The target is an EthD domain-containing protein.

Target sequence: MLKLVAISAKKSEALPSNLPPDSLRLSASAEETAHLPFASMTIGSNPAVMHHSELADVGLYLVAERAMLNRPLSELSESELPGSIGIFPMVAHPDLGPSASDQHWQMQHGPLALEVHTCMTHYYQLQVLHRFSGPEWHGLALCCFATEDDLRYRFFNSAAGEKAIALDVRRFADTQNSPRRVIASVALNAQ

Starting minibinder sequence: MSENSEEKREELRQELKEMMIDFLGMEEEDADAFLDALEEMADDDDDIAASIYADITENLRRYL

All structures and binding outcomes below are computed predictions, and none has been measured.

## Step 1: A37L

The first baseline is the starting design, and only replacements predicted to improve on the baseline are carried forward. A37L enlarges Ala37, which lies in binder helix 2 against target Pro47 and Met50. Predicted binding weakens. Leucine reaches the same residues, but binder Leu38 loses contact with Met50, suggesting that the extra bulk displaces a neighbor.

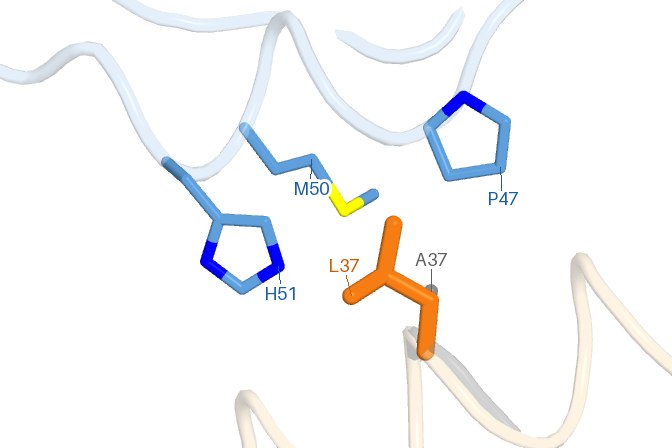
A37L, with the old side chain in gray, the new one in orange, and target Pro47, Met50 and His51 in blue. Here and below, any dashes link polar atoms that lie close in one sampled model; some don't hold up in repeat predictions, and the text doesn't count them.

## Step 2: R62I

Arg62, in binder helix 3, forms a salt bridge with target Asp102, touches Gln103 and lies near the like-charged Arg66. The R62I variant is predicted to bind about as well as the baseline. Isoleucine rests against target Ser99 instead. Relief of charge repulsion may offset the lost salt bridge.

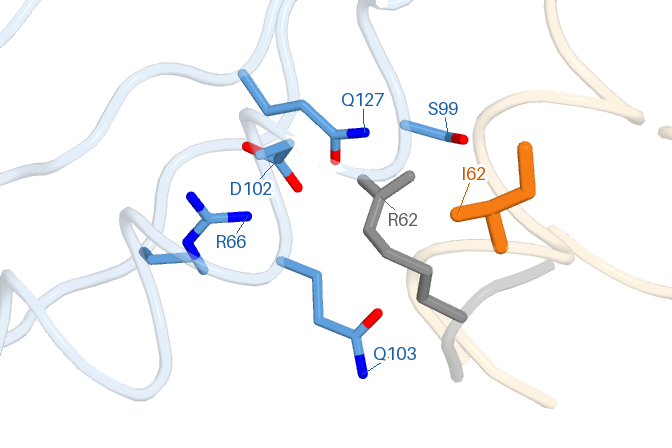
R62I near target Arg66, Ser99, Asp102 and Gln103.

## Step 3: A37R

A37R puts a long, charged side chain where binder Ala37 meets target Pro47 and Met50. It is predicted to reduce affinity sharply. The variant cannot be placed reliably on the target. Together with the leucine result, this suggests that the site has room only for a small residue.

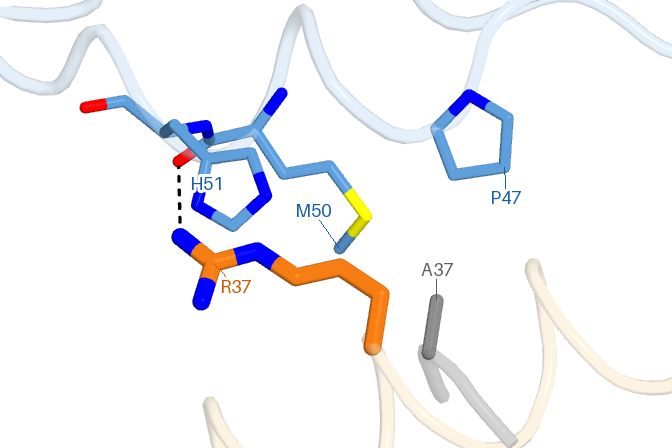
A37R beside target Pro47, Met50 and His51.

## Step 4: A33S

A33S adds a hydroxyl to Ala33, a binder helix 2 residue that only grazes target Pro47. The modelled grip is about as tight as before. Serine makes the same marginal contact, so the position probably contributes little.

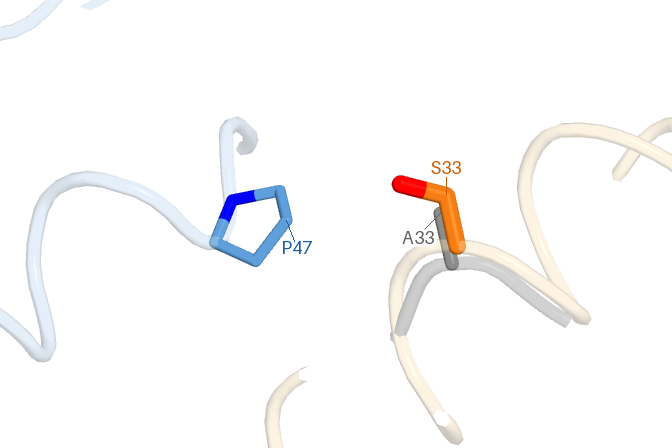
A33S next to target Pro47.

## Step 5: E27S

E27S removes the charge of Glu27, a binder loop residue with no lasting target contact. It yields a binder expected to hold about as firmly as the baseline. Serine finds no partner either, which likely explains the indifference.

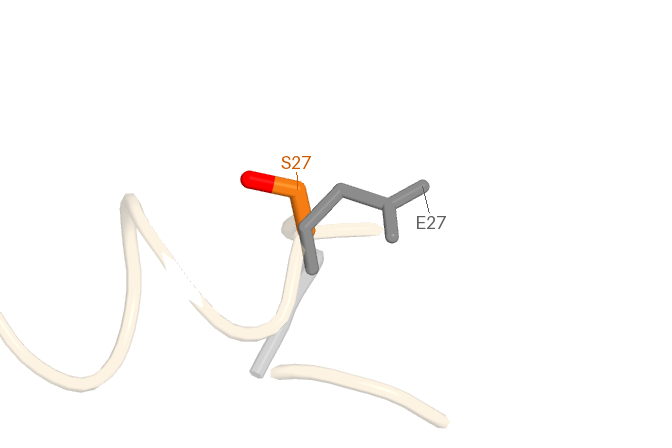
E27S, with no target residue near enough to be drawn.

## Step 6: I56L

Ile56, in binder helix 3, nestles against target Leu62 and Leu129, and I56L swaps it for its isomer. Computed binding comes out far weaker than for the baseline. No dependable bound arrangement emerges. Leucine is equally large and similarly hydrophobic but branches one carbon farther from the backbone, so the site appears to select for shape.

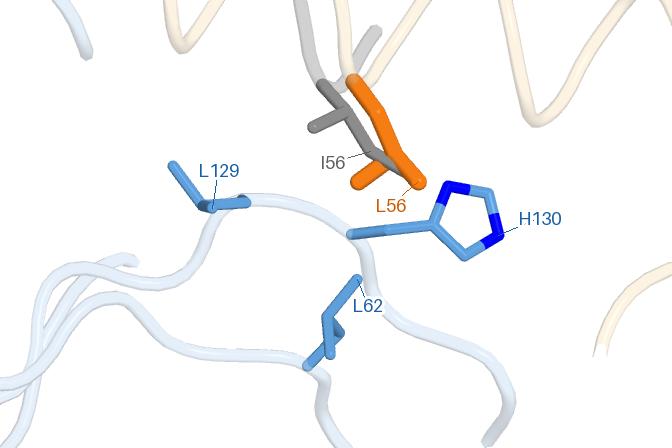
I56L among target Leu62, Leu129 and His130.

## Step 7: L24S

Leu24, in binder helix 1, leans on target Leu2, and L24S makes it small and polar. Predicted binding improves greatly, and L24S joins the baseline.

Ser24 hydrogen-bonds to the backbone of target Leu2, while binder Phe23 settles against target Met1, Leu2 and Ala64. Binder Met26 and Ala37 lose their respective contacts with target Leu2 and Pro47. The smaller residue probably helps both by forming a bond and by making room for the neighboring ring.

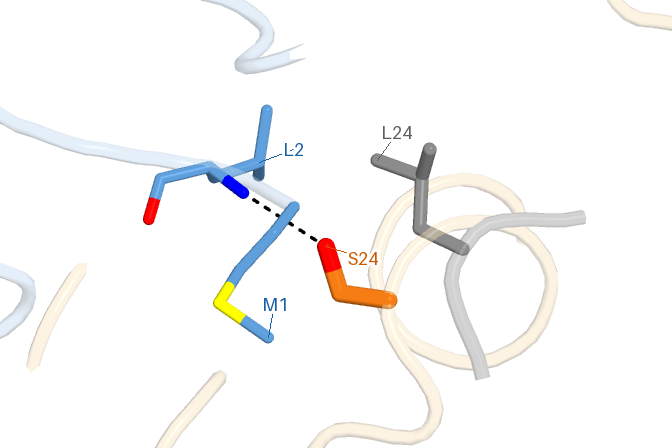
L24S beside target Met1 and Leu2.

## Step 8: F34Y

Phe34, in binder helix 2, sits among target Leu4, Pro47, Met50 and Leu62. With the hydroxyl added by F34Y, the design is predicted to bind more tightly and becomes the baseline. Tyr34 gives up Leu62 but keeps the other partners, and it now touches target Ser45 and hydrogen-bonds to its backbone. The likely benefit is a polar anchor at the edge of a hydrophobic patch.

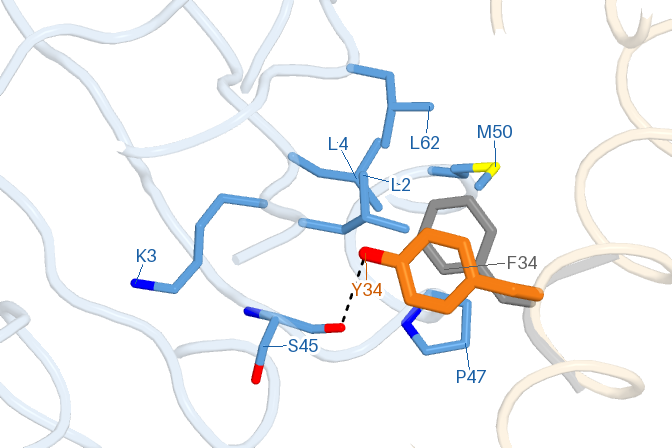
F34Y among target Leu4, Ser45, Pro47, Met50 and Leu62.

## Step 9: S24L

S24L restores leucine where binder Ser24 bonds to the backbone of target Leu2. The reversal is predicted to lower affinity, so serine stays. Binder Leu24, Met26 and Tyr34 now contact Leu2, but the hydrogen bond is gone. Binder Met20 and Phe23 leave Leu2, and Phe23 also leaves target Met1. The arrangement around serine thus seems preferable with either aromatic residue at position 34.

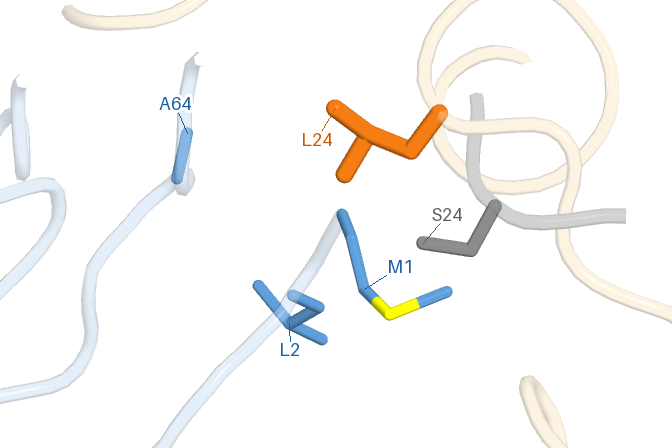
S24L near target Met1, Leu2 and Ala64.

## Step 10: M41A

M41A shortens Met41, which extends from binder helix 2 to target Met50 and Phe132. The predicted grip is looser than before. Alanine still meets Phe132 but falls short of Met50, probably leaving this hydrophobic surface less well covered.

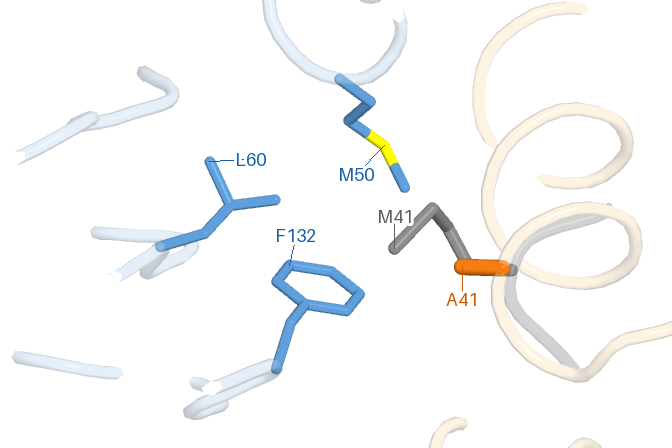
M41A facing target Met50, Leu60 and Phe132.

## Step 11: I56N

Binder Ile56 now contacts target Leu62, Leu129 and His130, and I56N substitutes a polar amide. The resulting binder is expected to hold far less firmly than the baseline. Its placement on the target is uncertain. Burying an amide against leucines is likely costly, and asparagine, like leucine, lacks the branching pattern of isoleucine.

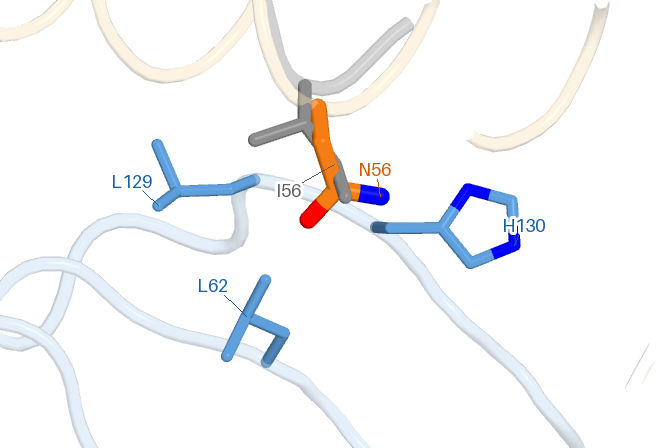
I56N laid onto the earlier design's pose, with target Leu62, Leu129 and His130.

## Step 12: Y63I

Tyr63, in binder helix 3, lies against target Ala64, Arg66 and Gln127 and hydrogen-bonds to the arginine and glutamine. With Y63I, modelled binding comes out weaker. Isoleucine only brushes target Ala64, Asp102, Gln127 and Leu129, and binder Arg62 loses its salt bridge to Asp102. A shorter, nonpolar side chain apparently replaces neither the reach nor the bonding of tyrosine.

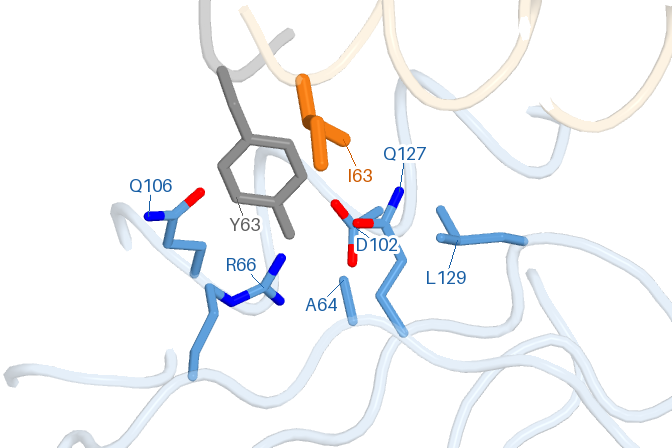
Y63I near target Ala64, Arg66, Asp102, Gln127 and Leu129.

## Step 13: E40N

E40N shortens and neutralizes Glu40, a binder helix 2 residue in faint contact with target His51. Predicted binding weakens greatly. Asparagine touches His51 just as faintly, so the contacts do not explain the result. Lost charge or the lower helix propensity of asparagine might contribute.

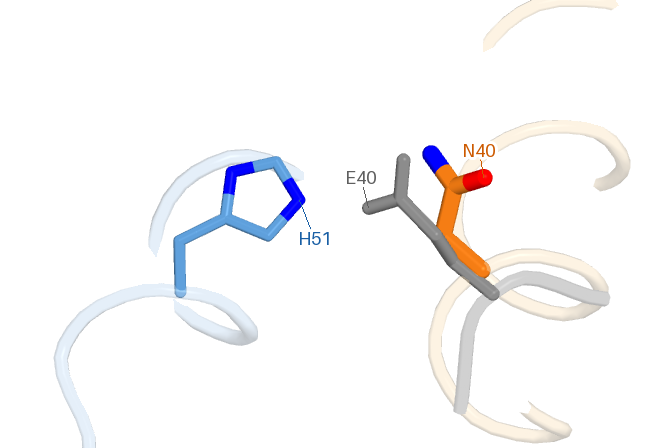
E40N next to target His51.

## Step 14: Y63Q

Y63Q puts a polar, nonaromatic residue where binder Tyr63 engages target Ala64, Arg66 and Gln127. The variant is predicted to bind more loosely than the baseline. Glutamine retains only a hydrogen bond to Gln127. Both replacements here suggest that the site favors ring packing and hydrogen bonding together.

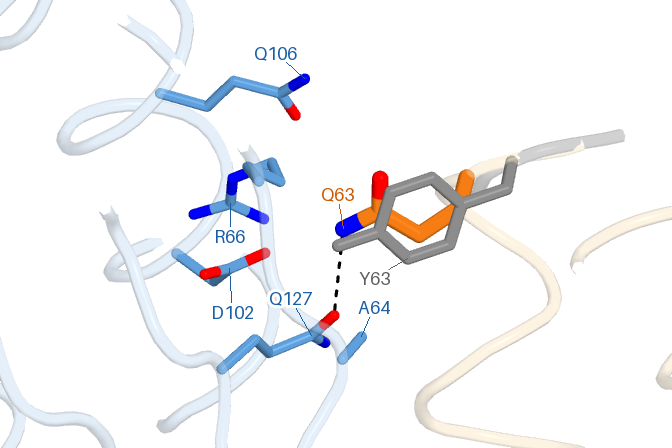
Y63Q beside target Ala64, Arg66 and Gln127.

## Step 15: S24E

S24E introduces a longer, acidic side chain where binder Ser24 bonds to the backbone of target Leu2. It is predicted to reduce affinity severely. Glu24 bonds to the backbones of target Met1 and Leu2 and rests on Leu2. Elsewhere, binder Glu40 packs against target His51 and binder Tyr63 bonds to target Asp102. However, binder Phe23 loses target Met1, Leu2 and Ala64. As with leucine, a larger residue seems to dislodge the ring, and the added bonds do not compensate.

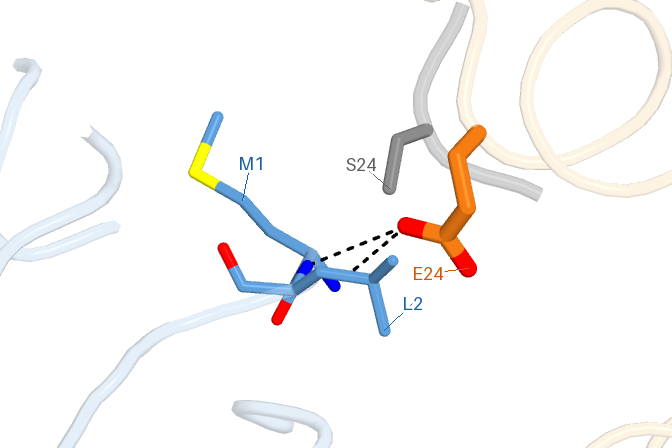
S24E facing target Met1 and Leu2.

## Step 16: I52L

I52L shifts the branch point of Ile52, which sits in binder helix 3 against target His130. The computed grip is much looser than before. Leucine keeps that contact, but binder Arg62 loses its salt bridge to target Asp102, and binder Tyr63 loses its bond to target Arg66. The altered shape may shift the helix enough to disturb its far end.

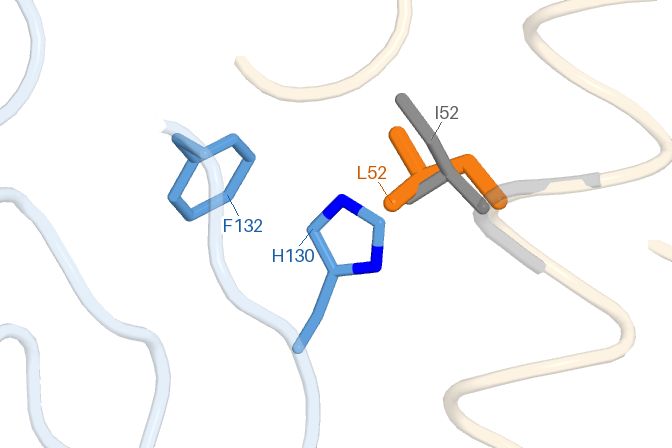
I52L near target His130 and Phe132.

## Step 17: L38F

Leu38, in binder helix 2, contacts target Met50 and Phe132. L38F yields a binder predicted to hold more firmly, and the replacement enters the baseline.

Phe38 keeps both partners and reaches target Leu62, while binder Ile52 gains target Phe132. Some packing is lost, between binder Tyr34 and target Ser45 and Met50, and between binder Arg62 and target Asp102. The larger ring probably fills the hydrophobic patch well enough to outweigh this.

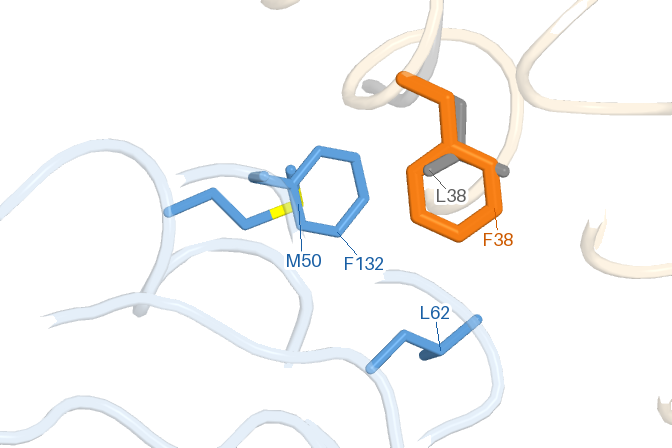
L38F among target Met50, Leu62 and Phe132.

## Step 18: Y34W

Binder Tyr34 now rests on target Leu4 and Pro47 and bonds to the backbone of Ser45. With Y34W, predicted binding is about equal to the baseline, so tyrosine stays. Tryptophan spreads over target Leu2, Lys3, Leu4, Ser45, Pro47 and Leu62. Binder Asn59 gains a backbone hydrogen bond to target Gln127, and binder Arg62 packs against target Asp102 again. These gains may simply balance the lost bonds from binder positions 24 and 34 to the target backbone.

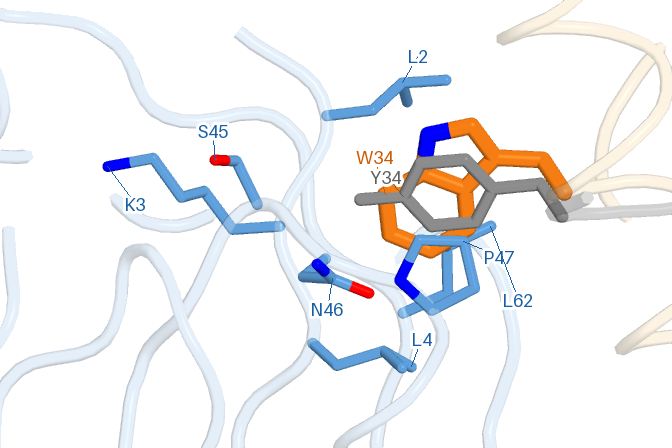
Y34W among target Leu2, Lys3, Leu4, Ser45, Pro47 and Leu62.

## What the target favors

The best design carries L24S, F34Y and L38F. It is predicted to bind far better than the starting design, and its interface is modelled with confidence.

Final sequence: MSENSEEKREELRQELKEMMIDFSGMEEEDADAYLDAFEEMADDDDDIAASIYADITENLRRYL

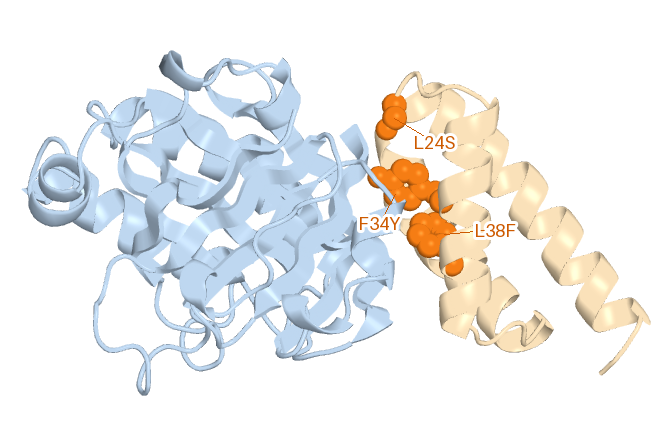
The final complex, with the target in pale blue, the binder in pale orange, and the L24S, F34Y and L38F side chains as orange spheres.

The predictions favor close coverage of the hydrophobic surface formed by target Leu4, Pro47, Met50, Leu62 and Phe132. Binder helix 2 provides it with tyrosine or tryptophan at 34, phenylalanine at 38 and the long methionine at 41. In helix 1, they favor a small serine at 24, which bonds to the target backbone and appears to let binder Phe23 join Met20 against target Leu2.

In binder helix 3, the preferred residues are isoleucine at 52 and 56, beside target His130, and tyrosine at 63, facing target Arg66 and Gln127. Binder Asp55, Asn59 and Leu60 also contact the target, though their alternatives are untested. Binder positions 27, 33 and 62 each tolerate the one replacement tried.

The predictions argue against larger side chains at binder positions 24 and 37, trimming Met41, removing the ring at 63, and exchanging Glu40 or Ile56 for asparagine. At 52 and 56, even the seemingly conservative change to leucine carries a large predicted cost.